The target was a type II toxin-antitoxin system HicA family toxin from Chloroflexota: MSRLPLCSSAEIVRALQRAGFRKAHSSGSHQTMEKQIGGRTITTVVPLGKREVPRGTLRGILRLAEMSQVEFRKHLRS

The starting binder was a nanobody (VHH) of 114 residues: QVQLQESGGGLVQAGGSLRLSCAASGSTSRIKLMGWYRQAPGKQREFVAISFLNVQLPAGSVKGRFTISRDNAKNTVYLQMNSLEPEDTAVYYCNVFVGDPDYWGQGTQVTVSA

This is the structural model for those sequences.
Amino acid sequence: MSRLPLCSSAEIVRALQRAGFRKAHSSGSHQTMEKQIGGRTITTVVPLGKREVPRGTLRGILRLAEMSQVEFRKHLRS
Amino acid sequence: QVQLQESGGGLVQAGGSLRLSCAASGSTSRIKLMGWYRQAPGKQREFVAISFLNVQLPAGSVKGRFTISRDNAKNTVYLQMNSLEPEDTAVYYCNVFVGDPDYWGQGTQVTVSA
């Protein structure tokens, strides 16, 4: 059983913003999100317009964001 | 299970180019992202480039010099490395993510001489 919730595109973007990411390039179907840490940029990508992002995709988003599931859940609720 | 076959590493003079390849086989239908990391002696493994959701994301330190591409039909990811510098010297690892777990190649040495 997956421990990640089913999230919309908007919920994921908001949670990443709360974690310090900001929106960067957008292609209409995807939103690149960036965060600066110690002179390097962490980048991830969120598919736009989804009421329900597949959990496997969300795991990929978080992996690129260098964010644990615990940290992500905190930002879903904050 | 996913098996990874890396190739293309070697020794090159500064300013030169190399192309790395990584072919994935086995249970490839769940692959979410494919990419490259590197580790220089005494340093932590660092992000180089990834292909995710049809978006190609090079690290800022290699943007403009390295290009990642992906052939989904062959489940193969490529790293074209141009304008190589001695600081690019590292073991380059292919990485494939299928939603948990990650799969890593054995690594291929890239050495850039001055």

The site combined a helical stretch of the target, including Thr57, Arg59, Gly60, Ile61, Arg63 and Leu64, with strand residues such as His30, Thr43, Val45 and Pro47. From the binder's CDR2 loop, Leu53, Val55 and Leu57 covered the strands, while Ile50 and Phe52 lay against the helix. Lys32 and Leu33 of CDR1 and Phe97 of CDR3 also met the helical side, and binder Tyr37, Asn95 and Asp102 made polar contacts with target Arg63. All structures and binding effects described here were computed, and none was measured. The starting design served as the first running best.

The first candidate carried F52L+N95Q, and its predicted affinity worsened sharply. Binder Phe52 had rested on target Gly60, Ile61 and Leu64, and binder Asn95 had hydrogen-bonded to target Arg63. The mutant could not be placed reliably on the target, so its contacts were unknown. Either the loss of the ring or the longer amide side chain could have been responsible, and neither substitution was kept.

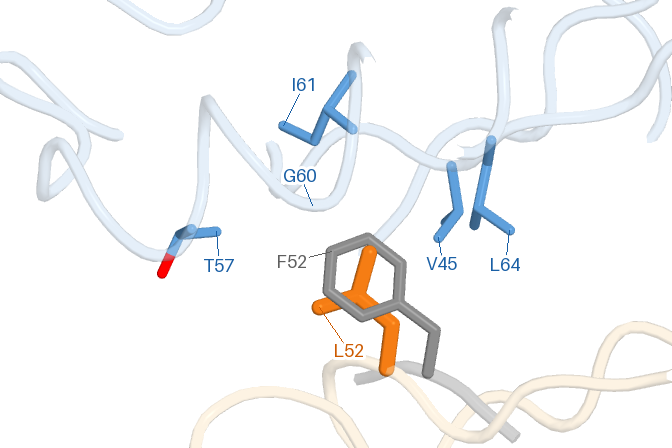
F52L is shown with the old side chain in gray, the new one in orange, and target Val45, Thr57, Gly60, Ile61 and Leu64 in blue. The close-ups each come from a single predicted structure, whose polar contacts are dashed; the text counts only contacts that most of the models share.

With L57I, affinity was expected to stay about where it was. Like the leucine before it, binder Ile57 lay against target Thr43 and Val45. The two side chains are nonpolar isomers, and this strand surface apparently accepted either branching pattern. The running best was unchanged.

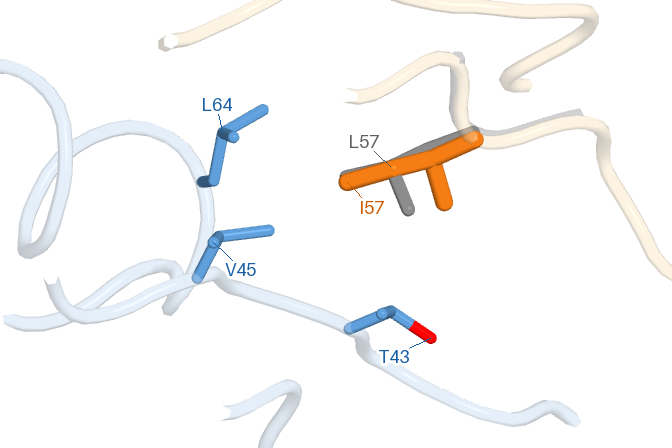
L57I is shown beside target Thr43, Val45 and Leu64.

The L53A+V55I+F97P+G99R mutant was predicted to bind far less avidly than the running best. Binder Leu53 and Val55 had covered target His30 and Val45, while binder Phe97 had spanned target Arg59, Gly60 and Arg63, and binder Gly99 had grazed that same Arg59. No dependable binding arrangement emerged. Alanine and proline offer much less packing surface, and arginine might repel the target's arginines, but these effects could not be separated. The candidate was discarded.

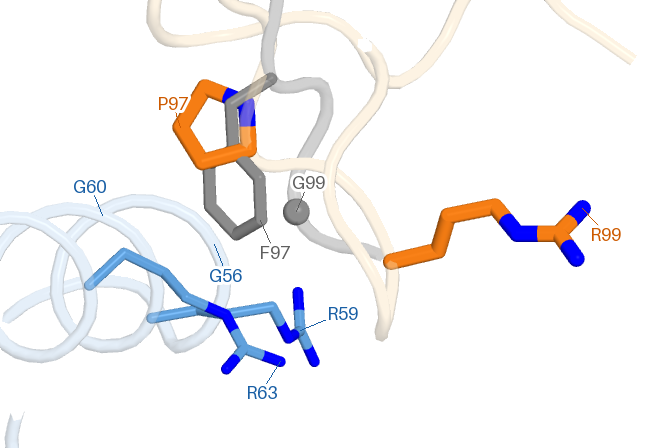
F97P and G99R are shown with target Gly56, Arg59, Gly60 and Arg63.

Next came L33F+F97Q, for which predicted affinity worsened. Binder residue 33 shifted from target Leu64 to Arg63, and binder Gln97 only brushed the surface that phenylalanine had covered. New packing of binder Phe47 against target Leu64, and of binder Phe52 against target Val45 and Thr57, evidently did not compensate. The missing ring at position 97 was a plausible cause, though not an isolated one, and the pair was dropped.

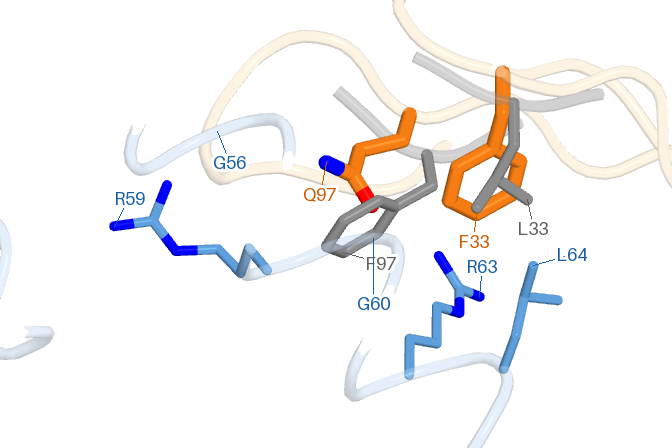
F97Q and L33F appear with target Gly56, Arg59, Gly60, Arg63 and Leu64.

In the case of G99D, computed affinity held roughly steady. Where glycine had scarcely reached target Arg59, binder Asp99 packed against it and formed a salt bridge. An exposed ion pair often gains little more than it costs to strip water from the charges, which may explain the lack of benefit. Gly99 was retained.

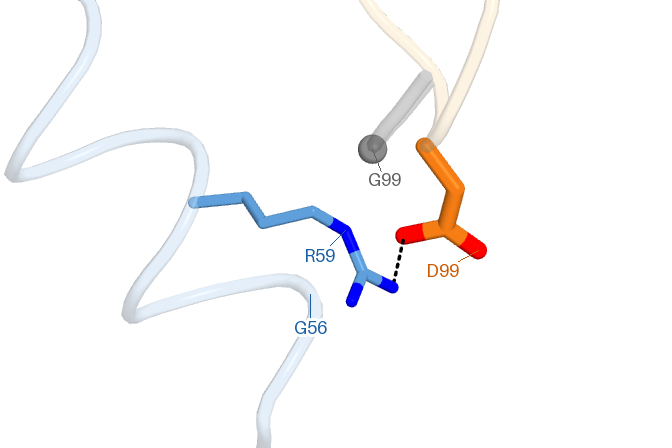
G99D is shown beside target Gly56 and Arg59.

The N95A+D102S mutant was expected to bind less avidly than the running best. Binder Ala95 could not hydrogen-bond to target Arg63 through its side chain, and binder Ser102 made only a glancing contact in place of the salt bridge. The hydrogen bond from binder Tyr37, in the framework, disappeared too, suggesting that these polar groups together held the arginine in position. The pair was set aside.

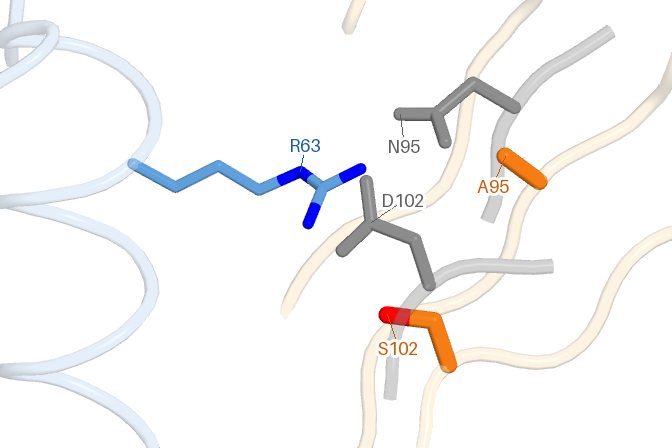
D102S and N95A are shown with target Arg63.

For F97Y+G99Y, predicted affinity worsened. Binder Tyr97 preserved the packing against target Arg59, Gly60 and Arg63, and binder Tyr99 reached target Gly56, so the contacts did not explain the decline. An awkwardly placed hydroxyl or the loss of glycine's backbone freedom were possibilities. Neither tyrosine was kept.

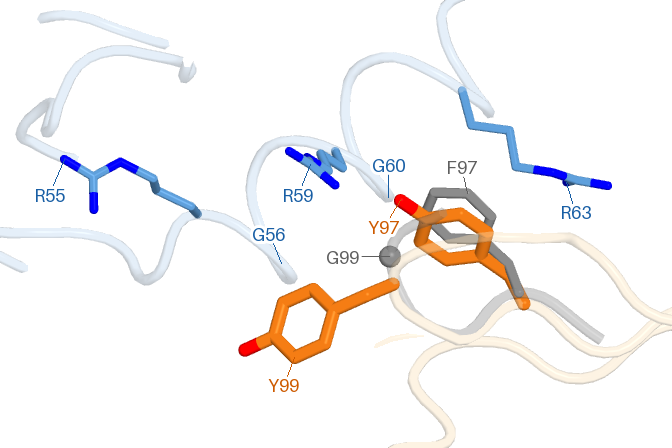
F97Y and G99Y appear with target Arg55, Gly56, Arg59, Gly60 and Arg63.

With L33S+I50L+L57I+G99R, affinity was predicted to decrease. Binder Leu50 and Ile57 kept their predecessors' contacts, but Ser33 lost hold of target Leu64, and binder Arg99 found no stable partner. Binder Lys32 also left target Gly56, and binder Tyr37 and Asn95 lost their hydrogen bonds to target Arg63. The helical side of the interface seemed to have loosened, although no single substitution could be blamed. The candidate was rejected.

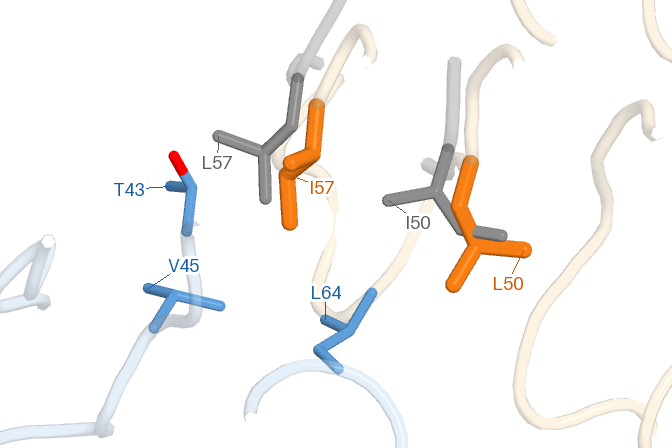
L57I and I50L are shown with target Thr43, Val45 and Leu64.

The K32L+D100N mutant was predicted to bind more avidly than the running best. Binder Leu32 touched target Gly56 as lysine had, and binder residue 100 had no lasting contact before or after, so the contacts gave no clear reason. Removing a positive charge near an arginine-bearing helix may have helped, but a negative charge was removed along with it. Both substitutions were carried forward in the new running best.

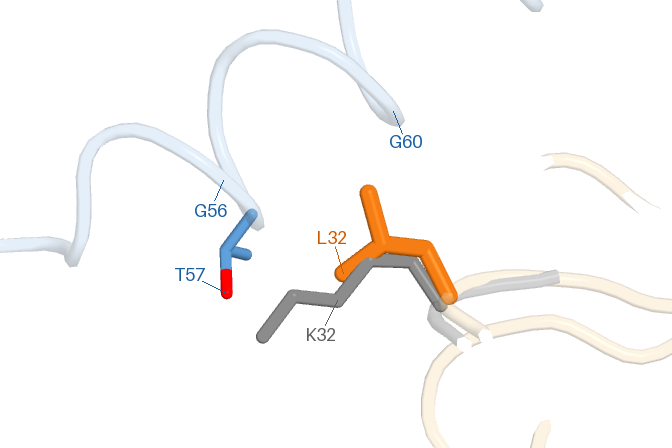
K32L is shown beside target Gly56, Thr57 and Gly60.

The next candidate carried F97S, and its predicted affinity worsened. The binder's ring had lain across target Arg59, Gly60 and Arg63, whereas serine made no persistent contact. A glycine in a helix leaves a shallow hollow between its larger neighbours, and this single substitution suggested that filling the hollow mattered. Phe97 stayed.

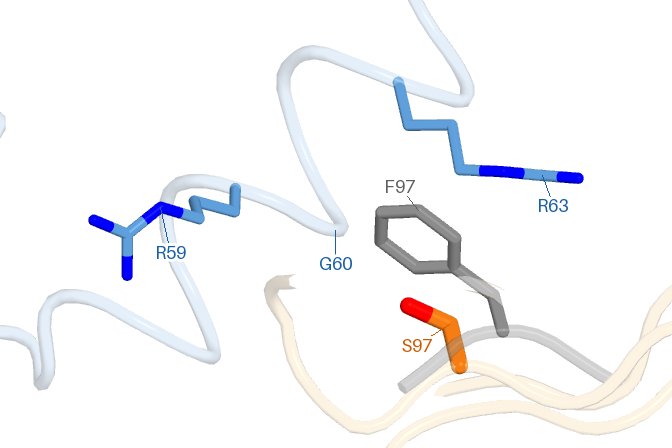
F97S is shown with target Arg59, Gly60 and Arg63.

With P58Y, affinity was expected to increase. Neither proline nor tyrosine at this binder CDR2 position engaged the target steadily, so direct contact did not account for the gain. Replacing a conformationally restricted proline may have let the neighbouring residues settle more favorably. Tyr58 joined the running best.

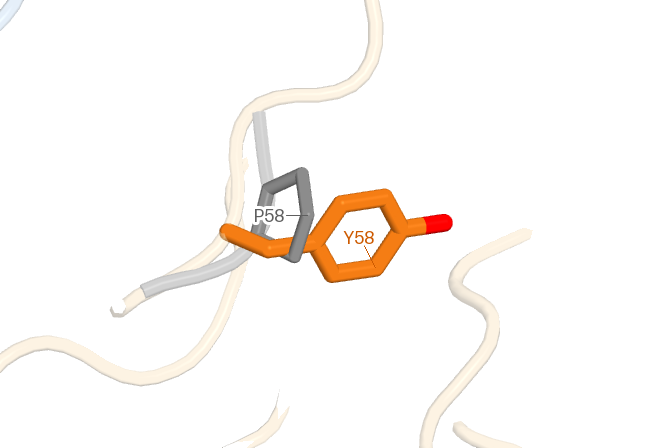
P58Y is shown with no target residue close enough to be drawn.

The D102S mutant was predicted to bind less avidly than the running best. The salt bridge between binder Asp102 and target Arg63 gave way to a faint contact from the shorter, uncharged serine. Because binder Asn95 was left intact this time, the result pointed to a contribution from the carboxylate itself. Asp102 was retained.

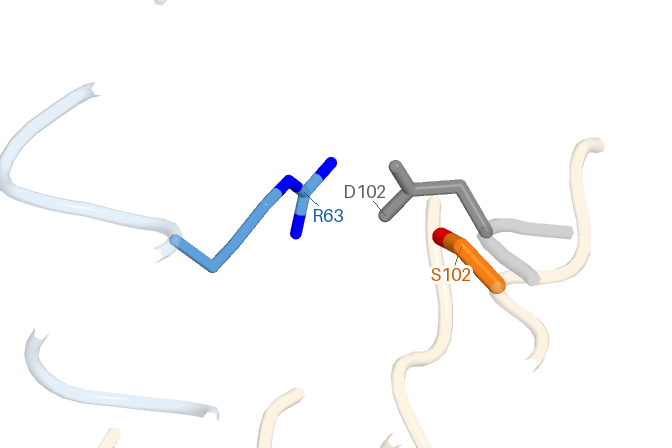
D102S is shown beside target Arg63.

For L53V+L57V+N95Y+F97Y, computed affinity worsened greatly. Binder Val53 still met target His30 but no longer reached Pro47 or Thr57, and binder residue 57 moved from target Thr43 to Val45, which binder Val55 released. The new tyrosines kept the contacts of the residues they replaced, yet binder Tyr37 lost its hydrogen bond to target Arg63. Thinner CDR2 packing and crowding around the arginine could both have contributed. Nothing was carried forward.

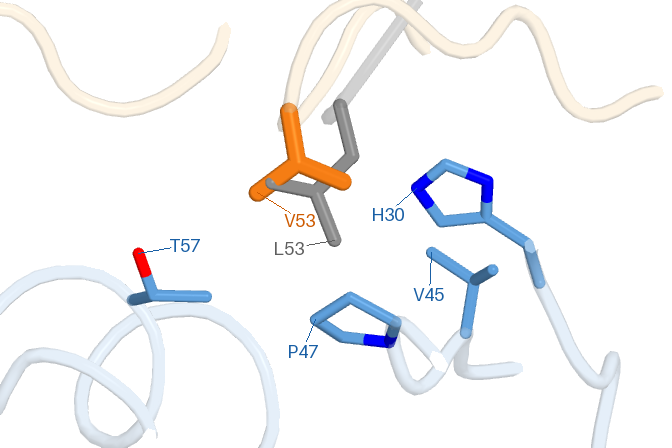
L53V appears with target His30, Val45, Pro47 and Thr57.

In the case of F52S+F97L, affinity was predicted to fall steeply. In the running best, binder Phe52 bridged target Val45 on the strand and Gly60, Ile61 and Leu64 on the helix, while binder Phe97 also covered target Gly60. Without these rings, no trustworthy complex was obtained. This was consistent with a need for broad, flat side chains over the glycine, and both phenylalanines stayed.

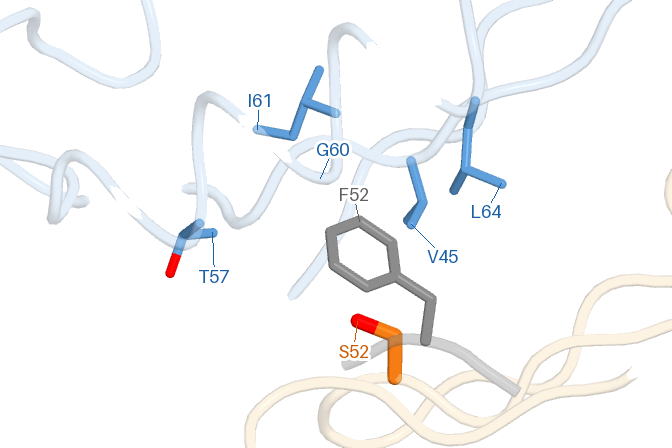
F52S is shown with target Val45, Thr57, Gly60, Ile61 and Leu64.

The N54G+L57I mutant was expected to bind much as the running best did. Binder residue 54 made no sustained contact in either form. Binder Leu57 by now touched only target Thr43, and isoleucine added Val45, apparently too small a difference to matter. The pair was not adopted.

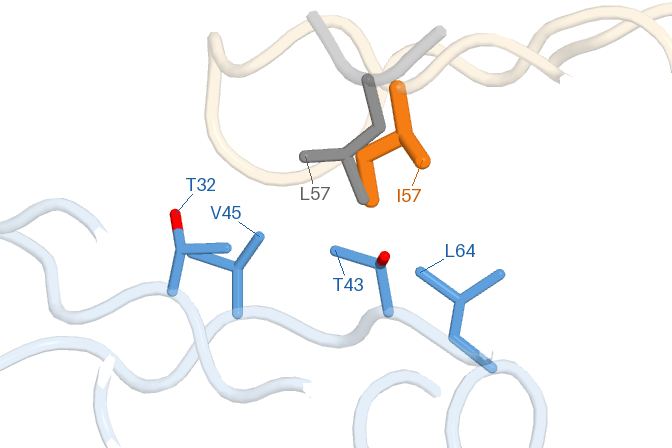
L57I is shown with target Thr32, Thr43, Val45 and Leu64.

Then came P101T, and predicted affinity was essentially maintained. Binder residue 101, in CDR3, had no stable contact before or after. Elsewhere, binder Leu33 gained packing against target Arg63 and binder Asn100 against target Arg59, suggesting a small rearrangement with no net benefit. The running best stood.

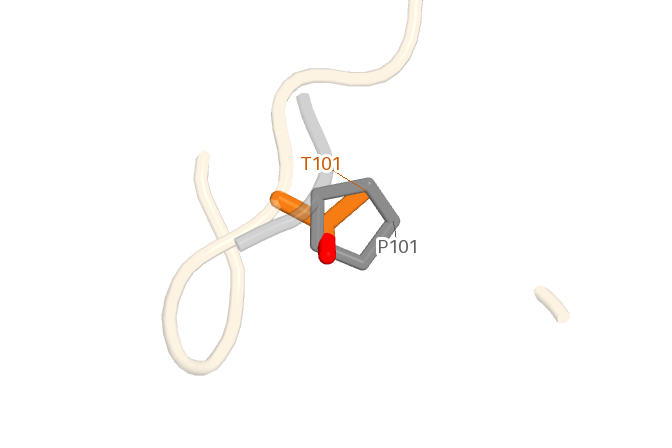
P101T is shown with no target residue near enough to be drawn.

With L57I alone, now in the background containing Leu32, Tyr58 and Asn100, affinity was again predicted to stay about level. Binder Ile57 reached target Val45 as well as Thr43, but the extra contact brought no evident advantage over leucine. The running best remained as it was.

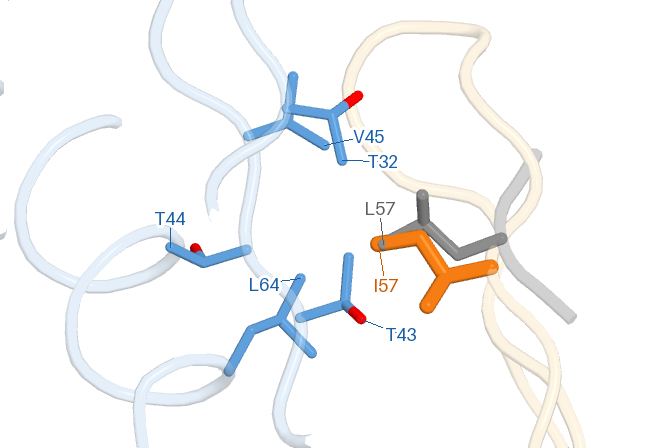
L57I appears with target Thr32, Thr43, Thr44, Val45 and Leu64.

The N54G+L57I+V98Y+P101T mutant was predicted to bind more avidly than the running best. Binder Ile57 added target Val45, binder Asn100 met target Arg59, and binder Leu32 left target Gly56. Binder residues 54, 98 and 101 had no steady partners on the target before or after. The other substitutions had been neutral in earlier candidates, which hinted at an indirect effect of V98Y, but it was never tested alone and the combination may have been required. All four were carried forward.

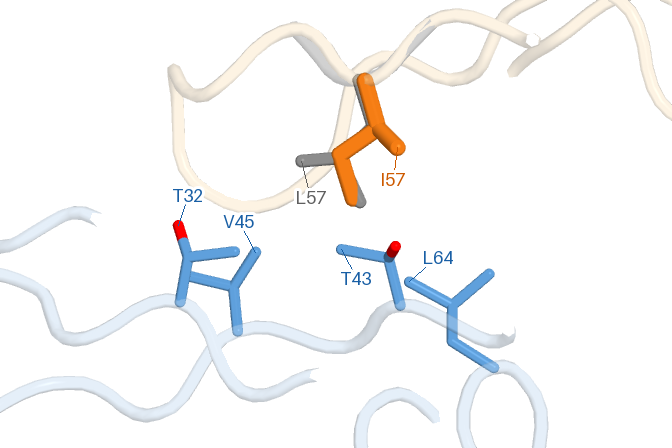
L57I is shown beside target Thr32, Thr43, Val45 and Leu64.

For F52L+L53F, predicted affinity worsened sharply. Binder Leu52 kept target Leu64 but lost Gly60 and Ile61. Binder Phe53 added target Val45 and Ile61 to the His30, Pro47 and Thr57 that leucine had covered, yet the backbone hydrogen bond from this position to target His30 was lost. A ring at position 53 apparently could not stand in for one at 52, and it may itself have displaced the loop. The pair was discarded.

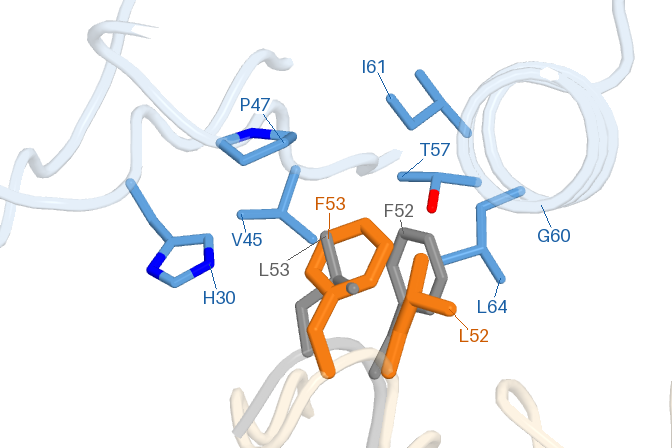
L53F and F52L are shown with target His30, Val45, Pro47, Thr57, Gly60, Ile61 and Leu64.

The overall best design therefore carried K32L+N54G+L57I+P58Y+V98Y+D100N+P101T. Its interface was modelled with confidence, and it was predicted to bind far better than the starting nanobody.

Its sequence was: QVQLQESGGGLVQAGGSLRLSCAASGSTSRILLMGWYRQAPGKQREFVAISFLGVQIYAGSVKGRFTISRDNAKNTVYLQMNSLEPEDTAVYYCNVFYGNTDYWGQGTQVTVSA

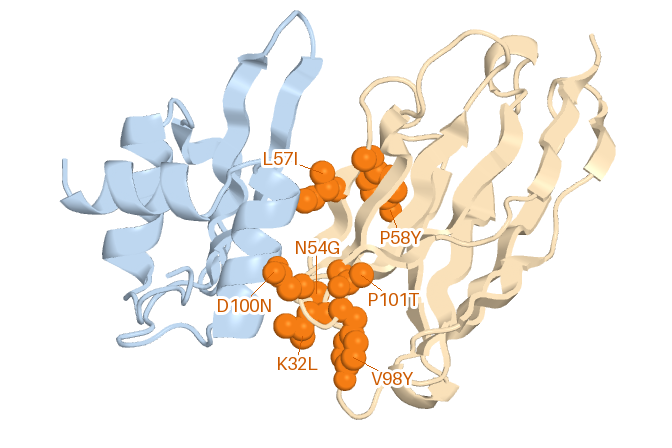
The whole final complex is shown with the target in pale blue, the binder in pale orange, and the side chains that differ from the start as orange spheres.

Taken together, the predictions favored a binder that laid aromatic rings over the target helix at Gly60. Binder Phe52 extended toward target Ile61 and Leu64, and binder Phe97 lay against target Arg59 and Arg63. Every candidate that replaced either ring fared worse, even with tyrosine at 97, although only F97S was tested alone. Binder Leu33 and Ile50 supplied aliphatic cover for target Leu64. For target Arg63, the predictions favored a carboxylate at binder position 102, supported by hydrogen bonds from Tyr37 and Asn95. Over the target strands they favored medium-sized aliphatic side chains on the binder: Leu53, with its backbone bonded to target His30, then Val55, and either leucine or isoleucine at 57.

The changes to avoid were those that shrank the central hydrophobic side chains or stripped target Arg63 of its polar partners. Arginine or tyrosine at binder position 99 appeared only in poorer combinations, and a salt bridge from that position brought no clear gain. The predicted improvements came from candidates that left the core chemistry intact and varied the loop positions around it, most of which made little or no direct contact with the target.